The target, the Yarrowia protein YALI0F30899p, has the sequence: MTHHKNNNKDNHDDELYIEVYQKYLEKAQRLIDEHKVLVVALSWSDACEEIKTCLQTIKGELEPFYLELDKEEAMDRVELQKAFVEITSSNAIPSVFVKGKHIGSGEEVMELFHDKKLSEVLAKAGVELPK

The starting binder, a nanobody (VHH), has the sequence: EVQLVESGGGLVQPGGSLRLSCAASGFAMSYFTMSWVRQAPGKGLEWIGRIPLSGDTDYNPSLESLVTISRDNSKNTLYLQMNSLRAEDTATYYCARNKPGQQAPGISAIGYWGQGTTVTVSS

Predicted starting complex, target first:
């Protein structure tokens, strides 16, 4: 066997699917850019509640936007999740963005919080904090 | 029409370096994780690595010291830099586009393949 023979027609990609994916990637990016703090979340998730509680302890006007994927219409839910997985290289939820930058998963943000580094990371991302 | 066209293959001496290019058309490369795979004569496919949208490249550990993947989204082009080449690196090298939303390493995540370019490492 001198060359890999590949039948791209047997892959699950097709032009309509790719067009939909690109549309949702653009939508995900707009959500990231439009919100000072974006949290990709599930409304029933204990990990997401931990993040909400954690961010409420930070003094300042963060006003996080919680995109609760389980409350989106079915196509948006599936396609936005794929887009965020591609943007972050992670399937973790919650996922936190600050001023357009991916700060980390819920676990990573909680680790920063417990290590007393979260306020510093927020400030470096461009969030104005008191003091 | 989606196409991935590799170039830059050829004959190189042991210890040499080579940069492969992959020109994409029919889609915007910036929307996708892109990969390199190789196949030595008579062997199976060997995943080399990938570059996701974040730019944080991920490599096959056995090849990590020999290769660098990069891309130029403004040119819609993916690159593979190979250094310190040995005879065992003789292979056909494939550029590939990953399936959207698939973050597993390896060839299972690949959704579209290029035609390949052949690299021969020989004195």
């Amino acid at each position: 066997m001198t060359h890999h023979k590949n039948n791209n027609k047997d892959n699950h990609d097709d032009e309509l699917y790719i067009e939909v994916y690109q549309k949702y990637l653009e939508k995900a990016q707009r959500l990231i850019d439009e919100h000072k703090v974006l949290v990709v979340a599930l409304s029933w998730s204990d990990a997401c509640e931990e993040i909400k509680t954690c961010l409420q302890t930070i003094k300042g006007e963060l006003e996080p936007f919680y995109l609760e994927l389980d409350k989106e219409e079915a196509m948006d839910r599936v396609e936005l999740q794929k887009a965020f997985v591609e943007i972050t290289s992670s399937n973790a939820i919650p996922s936190v963005f600050v001023k357009g930058k991916h700060i980390g998963s819920g676990e990573e943000v909680m680790e920063l919080f417990h290590d007393k580094k979260l306020s510093e990371v927020l400030a470096k991302a461009g969030v104005e904090l008191p003091k | 029409e989606v196409q991935l066209v590799e170039s830059g293959g050829g004959l190189v001496q042991p210890g040499g370096s080579l940069r492969l290019s992959c020109a994409a058309s029919g889609f915007a490369m910036s929307y996708f994780t892109m990969s390199w795979v190789r196949q030595a004569p008579g062997k199976g496919l060997e995943w080399i690595g990938r570059i996701p949208l974040s730019g944080d490249t991920d490599y096959n550990p056995s090849l990590e010291s020999l290769v660098t993947i990069s891309r130029d989204n403004s040119k819609n082009t993916l690159y593979l830099q190979m250094n310190s080449l040995r005879a065992e690196d003789t292979a056909t090298y494939y550029c590939a586009r990953n399936k959207p939303g698939q973050q597993a390493p390896g060839i299972s995540a690949i959704g579209y393949w290029g035609q390949g370019t052949t690299v021969t490492v020989s004195s």

The site comprises two helical stretches of the target, Y17 to E26 and the region around E86, together with residues near its N-terminus. Binder Y31, F32 and P100 lie against the first stretch, while binder T33, G101 and Q103 hydrogen-bond to target E86. The end of CDR3 and the framework meet target H4, N8, N11 and D13. Residues are numbered sequentially along each chain, not by an antibody scheme.

All structures and binding changes come from computational prediction, not measurement. Each variant is compared with its parent, the best design up to that point.

The first variant is L53->H/Q103->R. In the parent, L53 of CDR2 rests against target L25 and E86, and Q103 of CDR3 touches target V85 and hydrogen-bonds to E86. For predicted binding, the pair is strongly detrimental. The variant cannot be placed reliably on the target. Loss of a nonpolar contact or of the hydrogen bond could be responsible.

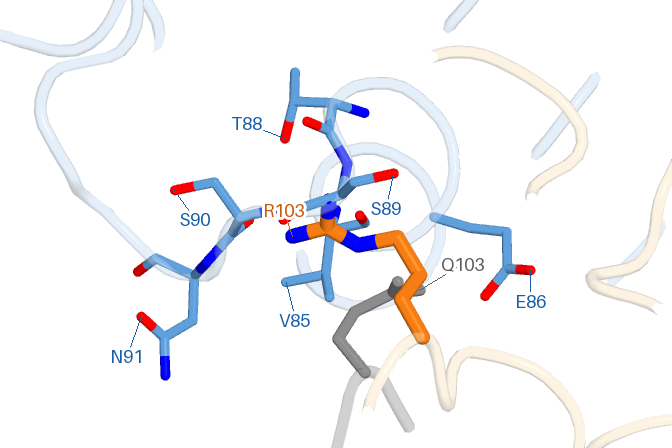
Q103->R is overlaid on the parent's pose near target V85 and E86, with the old side chain gray, the new one orange and target residues blue. Dashes in these pictures mark polar contacts in a single prediction; the text follows the consensus of the predictions, so the two can differ.

P100->E replaces a CDR3 proline that sits against target Y17, I18 and Y21. The variant's modelled affinity appears much lower than the parent's. No dependable pose emerges, but a carboxylate is probably costly to bury against these aromatic and aliphatic side chains, and the loop also loses proline's rigidity.

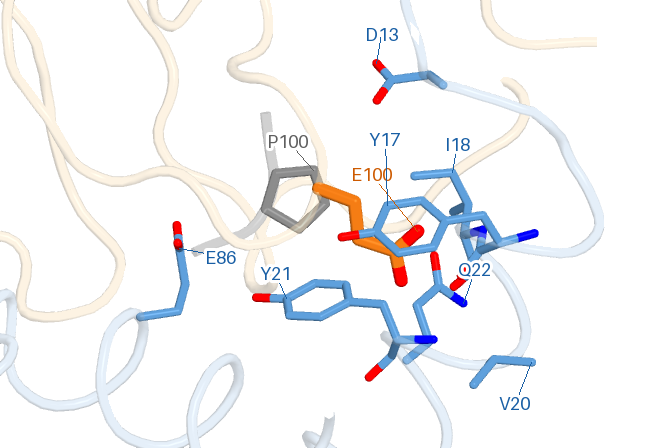
P100->E is overlaid on the parent's pose beside target Y17, I18 and Y21.

F27->L/S54->Y alters two peripheral residues: F27 of CDR1 grazes target Q22, and S54 of CDR2 grazes target I87 and S89. The interface is predicted to bind far worse. Its geometry is uncertain, and such light contacts do not explain the loss. F27 may support the shape of CDR1, or tyrosine may be too large for position 54.

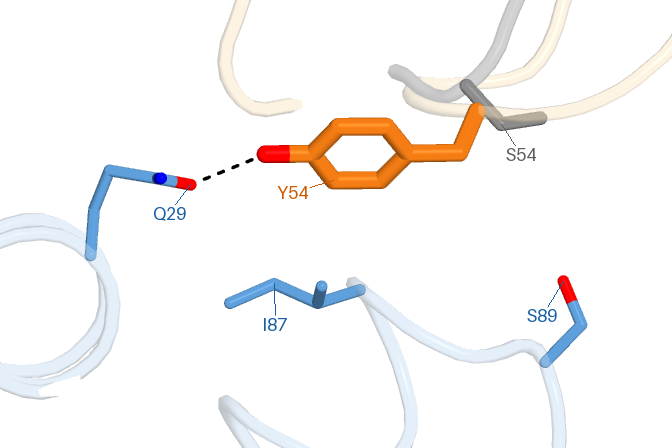
S54->Y is shown with target Q29, I87 and S89.

L53->Y/G101->W replaces the leucine lying on target L25 and E86 and the CDR3 glycine whose backbone bonds to E86. Relative to the parent, the variant is expected to bind about the same, and it is not carried forward. Binder Y53 meets target L25 and I87 and hydrogen-bonds to Q29. Binder W101 bonds to target Y17 and spreads across Y17, Y21, L25, K82, A83 and E86. However, the pose shifts, binder T33 loses its bond to E86, and binder Q39 leaves target H4. These losses plausibly offset the added contacts.

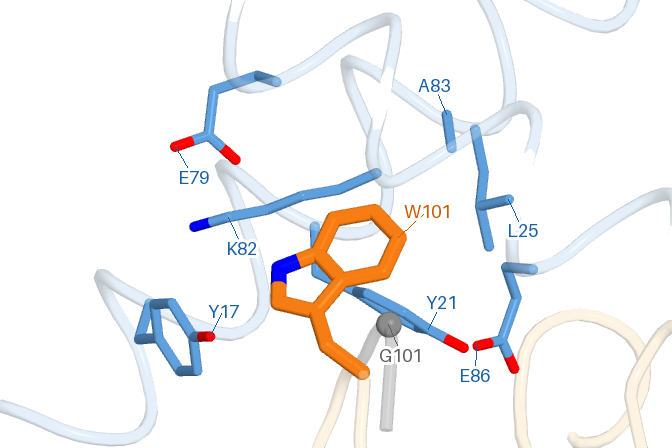
G101->W is shown among target Y17, Y21, L25, K82 and E86.

In K99->N/Y112->S, both substitutions fall in CDR3, where K99 brushes target D13 and E86 and Y112 leans on target N8. Computed binding shows a large loss relative to the parent. Without a trustworthy pose the cause remains open, although the variant gives up both an aromatic contact and a positive charge near two acidic residues.

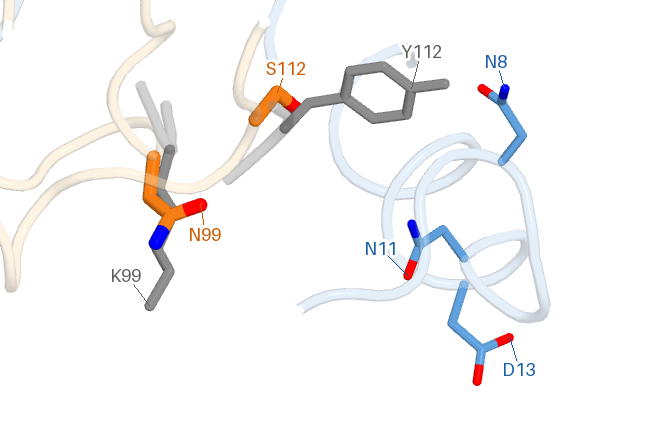
K99->N/Y112->S is shown with target N8, N11 and D13.

G101->E/G111->L adds side chains to two CDR3 glycines whose backbones hydrogen-bond to target E86 and N11, respectively. The change severely hurts predicted binding, and the new contacts cannot be assigned. Glutamate may be repelled by target E86, or leucine may not fit at position 111.

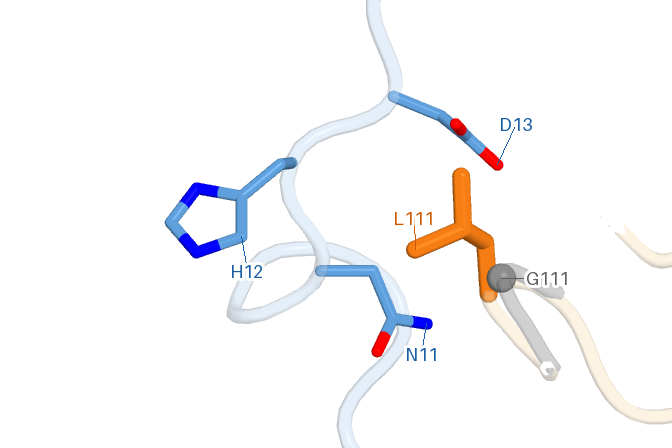
G111->L is overlaid on the parent's pose near target N11, H12 and D13.

L53->N/G101->V again exchanges the leucine beside target L25 and E86 and the glycine bonded to E86. For modelled binding, the combination is highly detrimental, and no arrangement is clearly preferred. Asparagine may be too small and polar to cover target L25, or β-branched valine may distort CDR3. Size alone is an unlikely explanation at position 101, since tryptophan is accommodated there alongside Y53.

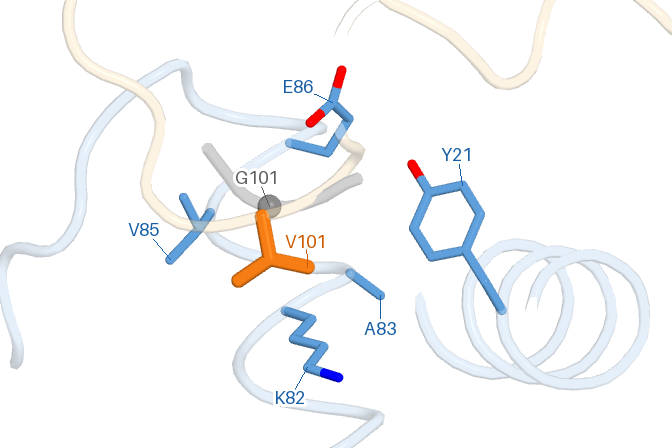
G101->V is overlaid on the parent's pose near target Y21, K82, V85 and E86.

P52->Q/P100->F removes two prolines, one in CDR2 that just reaches target S89 and one in CDR3 against target Y17, I18 and Y21. Predicted affinity is much lower than the parent's, and the complex is poorly defined. Phenylalanine preserves nonpolar character, so proline's compact shape or backbone restraint may be what matters at either position.

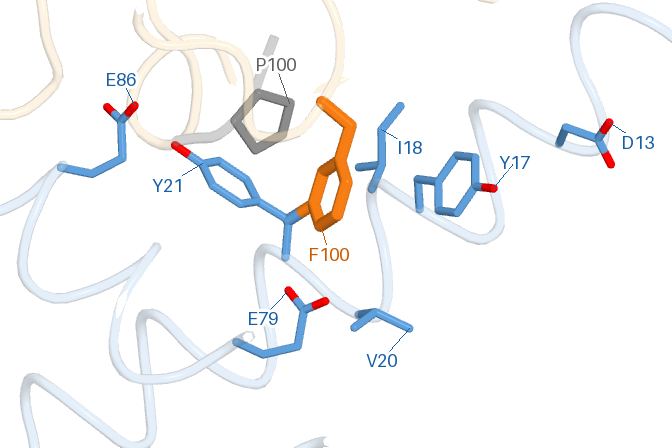
P100->F is shown with target Y17, I18, Y21 and E86.

A28->L/Y112->H changes a CDR1 alanine with no consistent target contact and the tyrosine resting on target N8. In the prediction, this interface binds worse, so the starting design remains the parent. No reliable pose is available. Histidine may replace tyrosine's surface imperfectly, though an effect of leucine on CDR1 cannot be excluded.

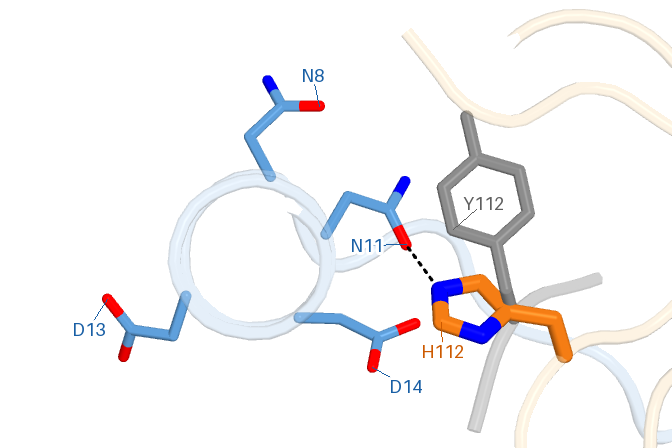
Y112->H is shown with target N8, N11, D13 and D14.

G101->P changes only the glycine whose backbone bonds to target E86. Relative to the parent, it is predicted to bind better, and it becomes the new parent. P101 lies against target K82 and V85, and its neighbours adjust: K99 now touches target Y17, the P100 backbone bonds to Y17, and the Q102 backbone bonds to E86. Binder Q39 loses target H4, and binder Q103 leaves V85. Proline probably holds CDR3 in a suitable conformation while supplying a small nonpolar surface.

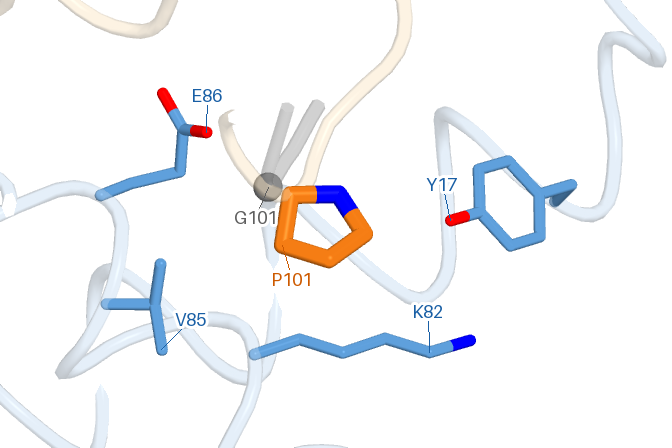
G101->P is shown with target Y17, K82, V85 and E86.

Y31->F/R97->P alters CDR1 and CDR3 together. Y31 lies along target Q22, L25 and E26, bonding to E26 through its side chain and to Y21 through its backbone; R97 only skims target I18 in this parent. The computed result for binding is a large loss, with no credible placement of the binder. Phenylalanine lacks the hydroxyl that bonds to E26, while proline removes a charge and may disrupt the base of CDR3. Either could suffice.

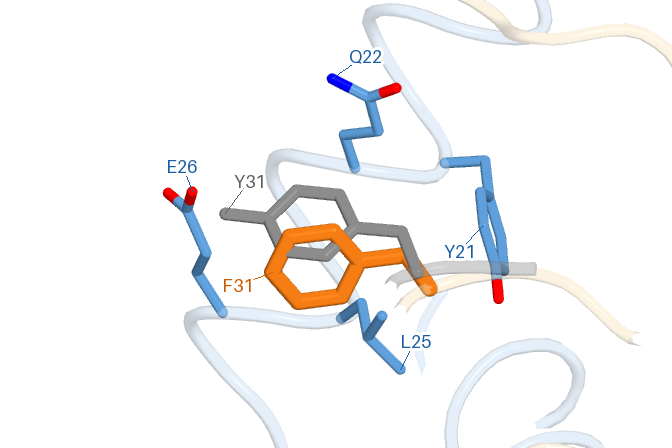
Y31->F is overlaid on the parent's pose beside target Y21, Q22, L25 and E26.

S54->E replaces a serine that now hydrogen-bonds to target S89. The change greatly hurts predicted binding. Its contacts are unresolved, but a longer, charged side chain probably cannot reproduce serine's short-range bond at the end of the target helix.

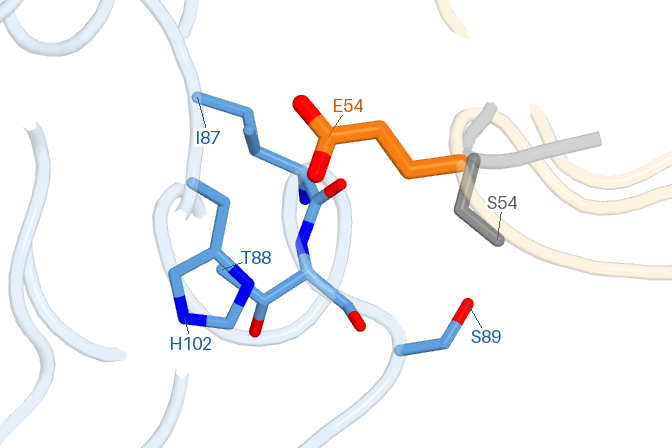
S54->E is overlaid on the parent's pose near target I87, T88, S89 and H102.

S54->N/K99->L substitutes the same serine, bonded to target S89, and the lysine lying against target Y17. For predicted binding, the pair is strongly beneficial, and both substitutions join P101 in the new parent. N54 keeps the bond to S89 and adds one to the backbone of target T88, while L99 retains the contact with Y17. Binder Q102 settles against target E86, and P100 ceases to pack against Y17. The short amide seems well matched to the helix end, and leucine may cover the aromatic ring without burying a charge, but their contributions cannot be separated.

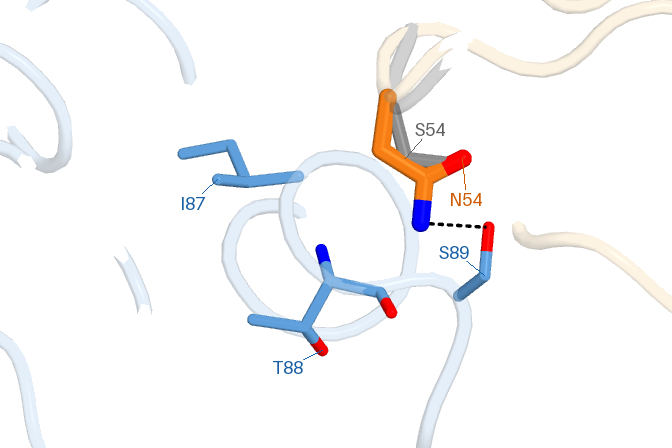
S54->N is shown with target I87, T88 and S89.

F32->L/P101->L replaces the CDR1 ring that contacts target I18, Y21 and Q22 and the proline on target K82 and V85. The variant's computed affinity appears far lower than the parent's, and its pose is indeterminate. Both positions remain hydrophobic, which suggests that aromatic shape, loop restraint or both matter beyond hydrophobicity.

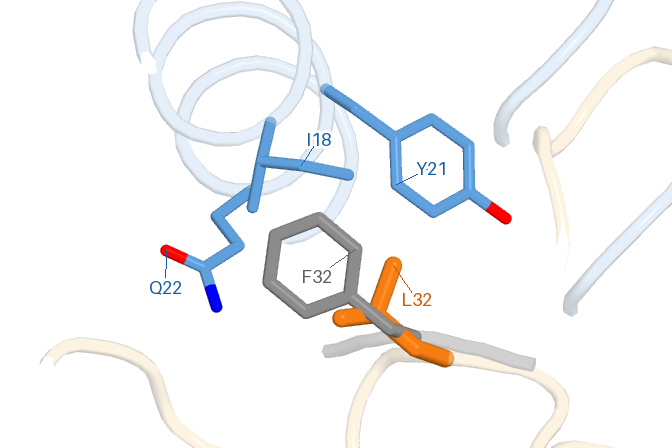
F32->L is shown with target I18, Y21 and Q22.

L53->I/Y112->R changes the leucine on target L25 and E86 and the tyrosine that now bonds to target N8 and lies against N8 and N11. This interface is modelled to bind far worse, and the parent is retained. I53 keeps leucine's contacts and adds target I87, while R112 touches N11 and forms a salt bridge with target E15 but loses N8. Elsewhere, binder N54 loses its bond to T88, and binder Q102 no longer packs against E86. The new contacts apparently fail to compensate, although neither substitution can be blamed alone.

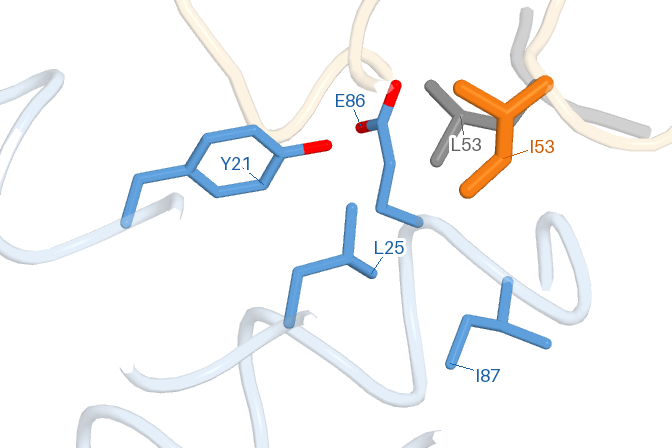
L53->I is shown with target Y21, L25, E86 and I87.

The best design overall carries S54->N/K99->L/P101 in place of G101, and has the sequence: EVQLVESGGGLVQPGGSLRLSCAASGFAMSYFTMSWVRQAPGKGLEWIGRIPLNGDTDYNPSLESLVTISRDNSKNTLYLQMNSLRAEDTATYYCARNLPPQQAPGISAIGYWGQGTTVTVSS

It is predicted to bind far better than the starting design, with moderate confidence in the modelled interface.

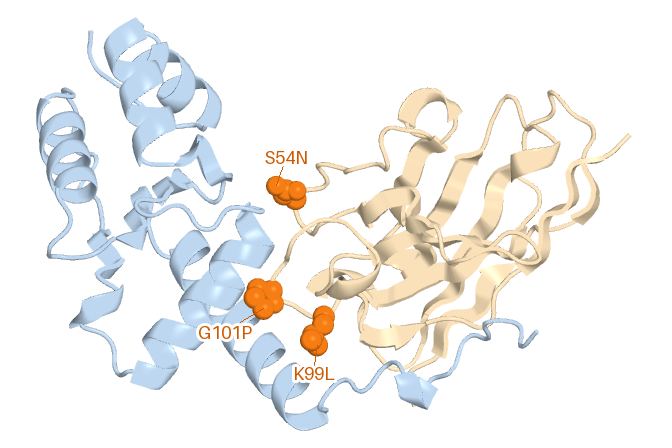
The final complex is shown with the target pale blue, the binder pale orange, and the side chains from S54->N/K99->L/G101->P as orange spheres.

The predictions favor a binder that covers the target's Y17 to E26 helix with aromatic and nonpolar side chains: Y31, F32, L53, L99 and P100, with the Y31 hydroxyl reaching target E26. At the other helix, they favor proline at binder position 101 against target K82 and V85, the only gain traced to a single substitution. Neutral hydrogen-bonding partners complete that side, with binder T33 and Q102 engaging E86 and N54 engaging T88 and S89. Toward the target's N-terminus, binder R97 pairs with D13, and the aromatic Y112 covers N8 and N11.

The clearest substitutions to avoid are glutamates at binder positions 54 and 100. Every variant replacing Y112 also fares worse, and none replacing L53 improves, although each includes a second substitution. Larger side chains and new salt bridges bring no predicted advantage here when existing hydrogen bonds are lost along the way.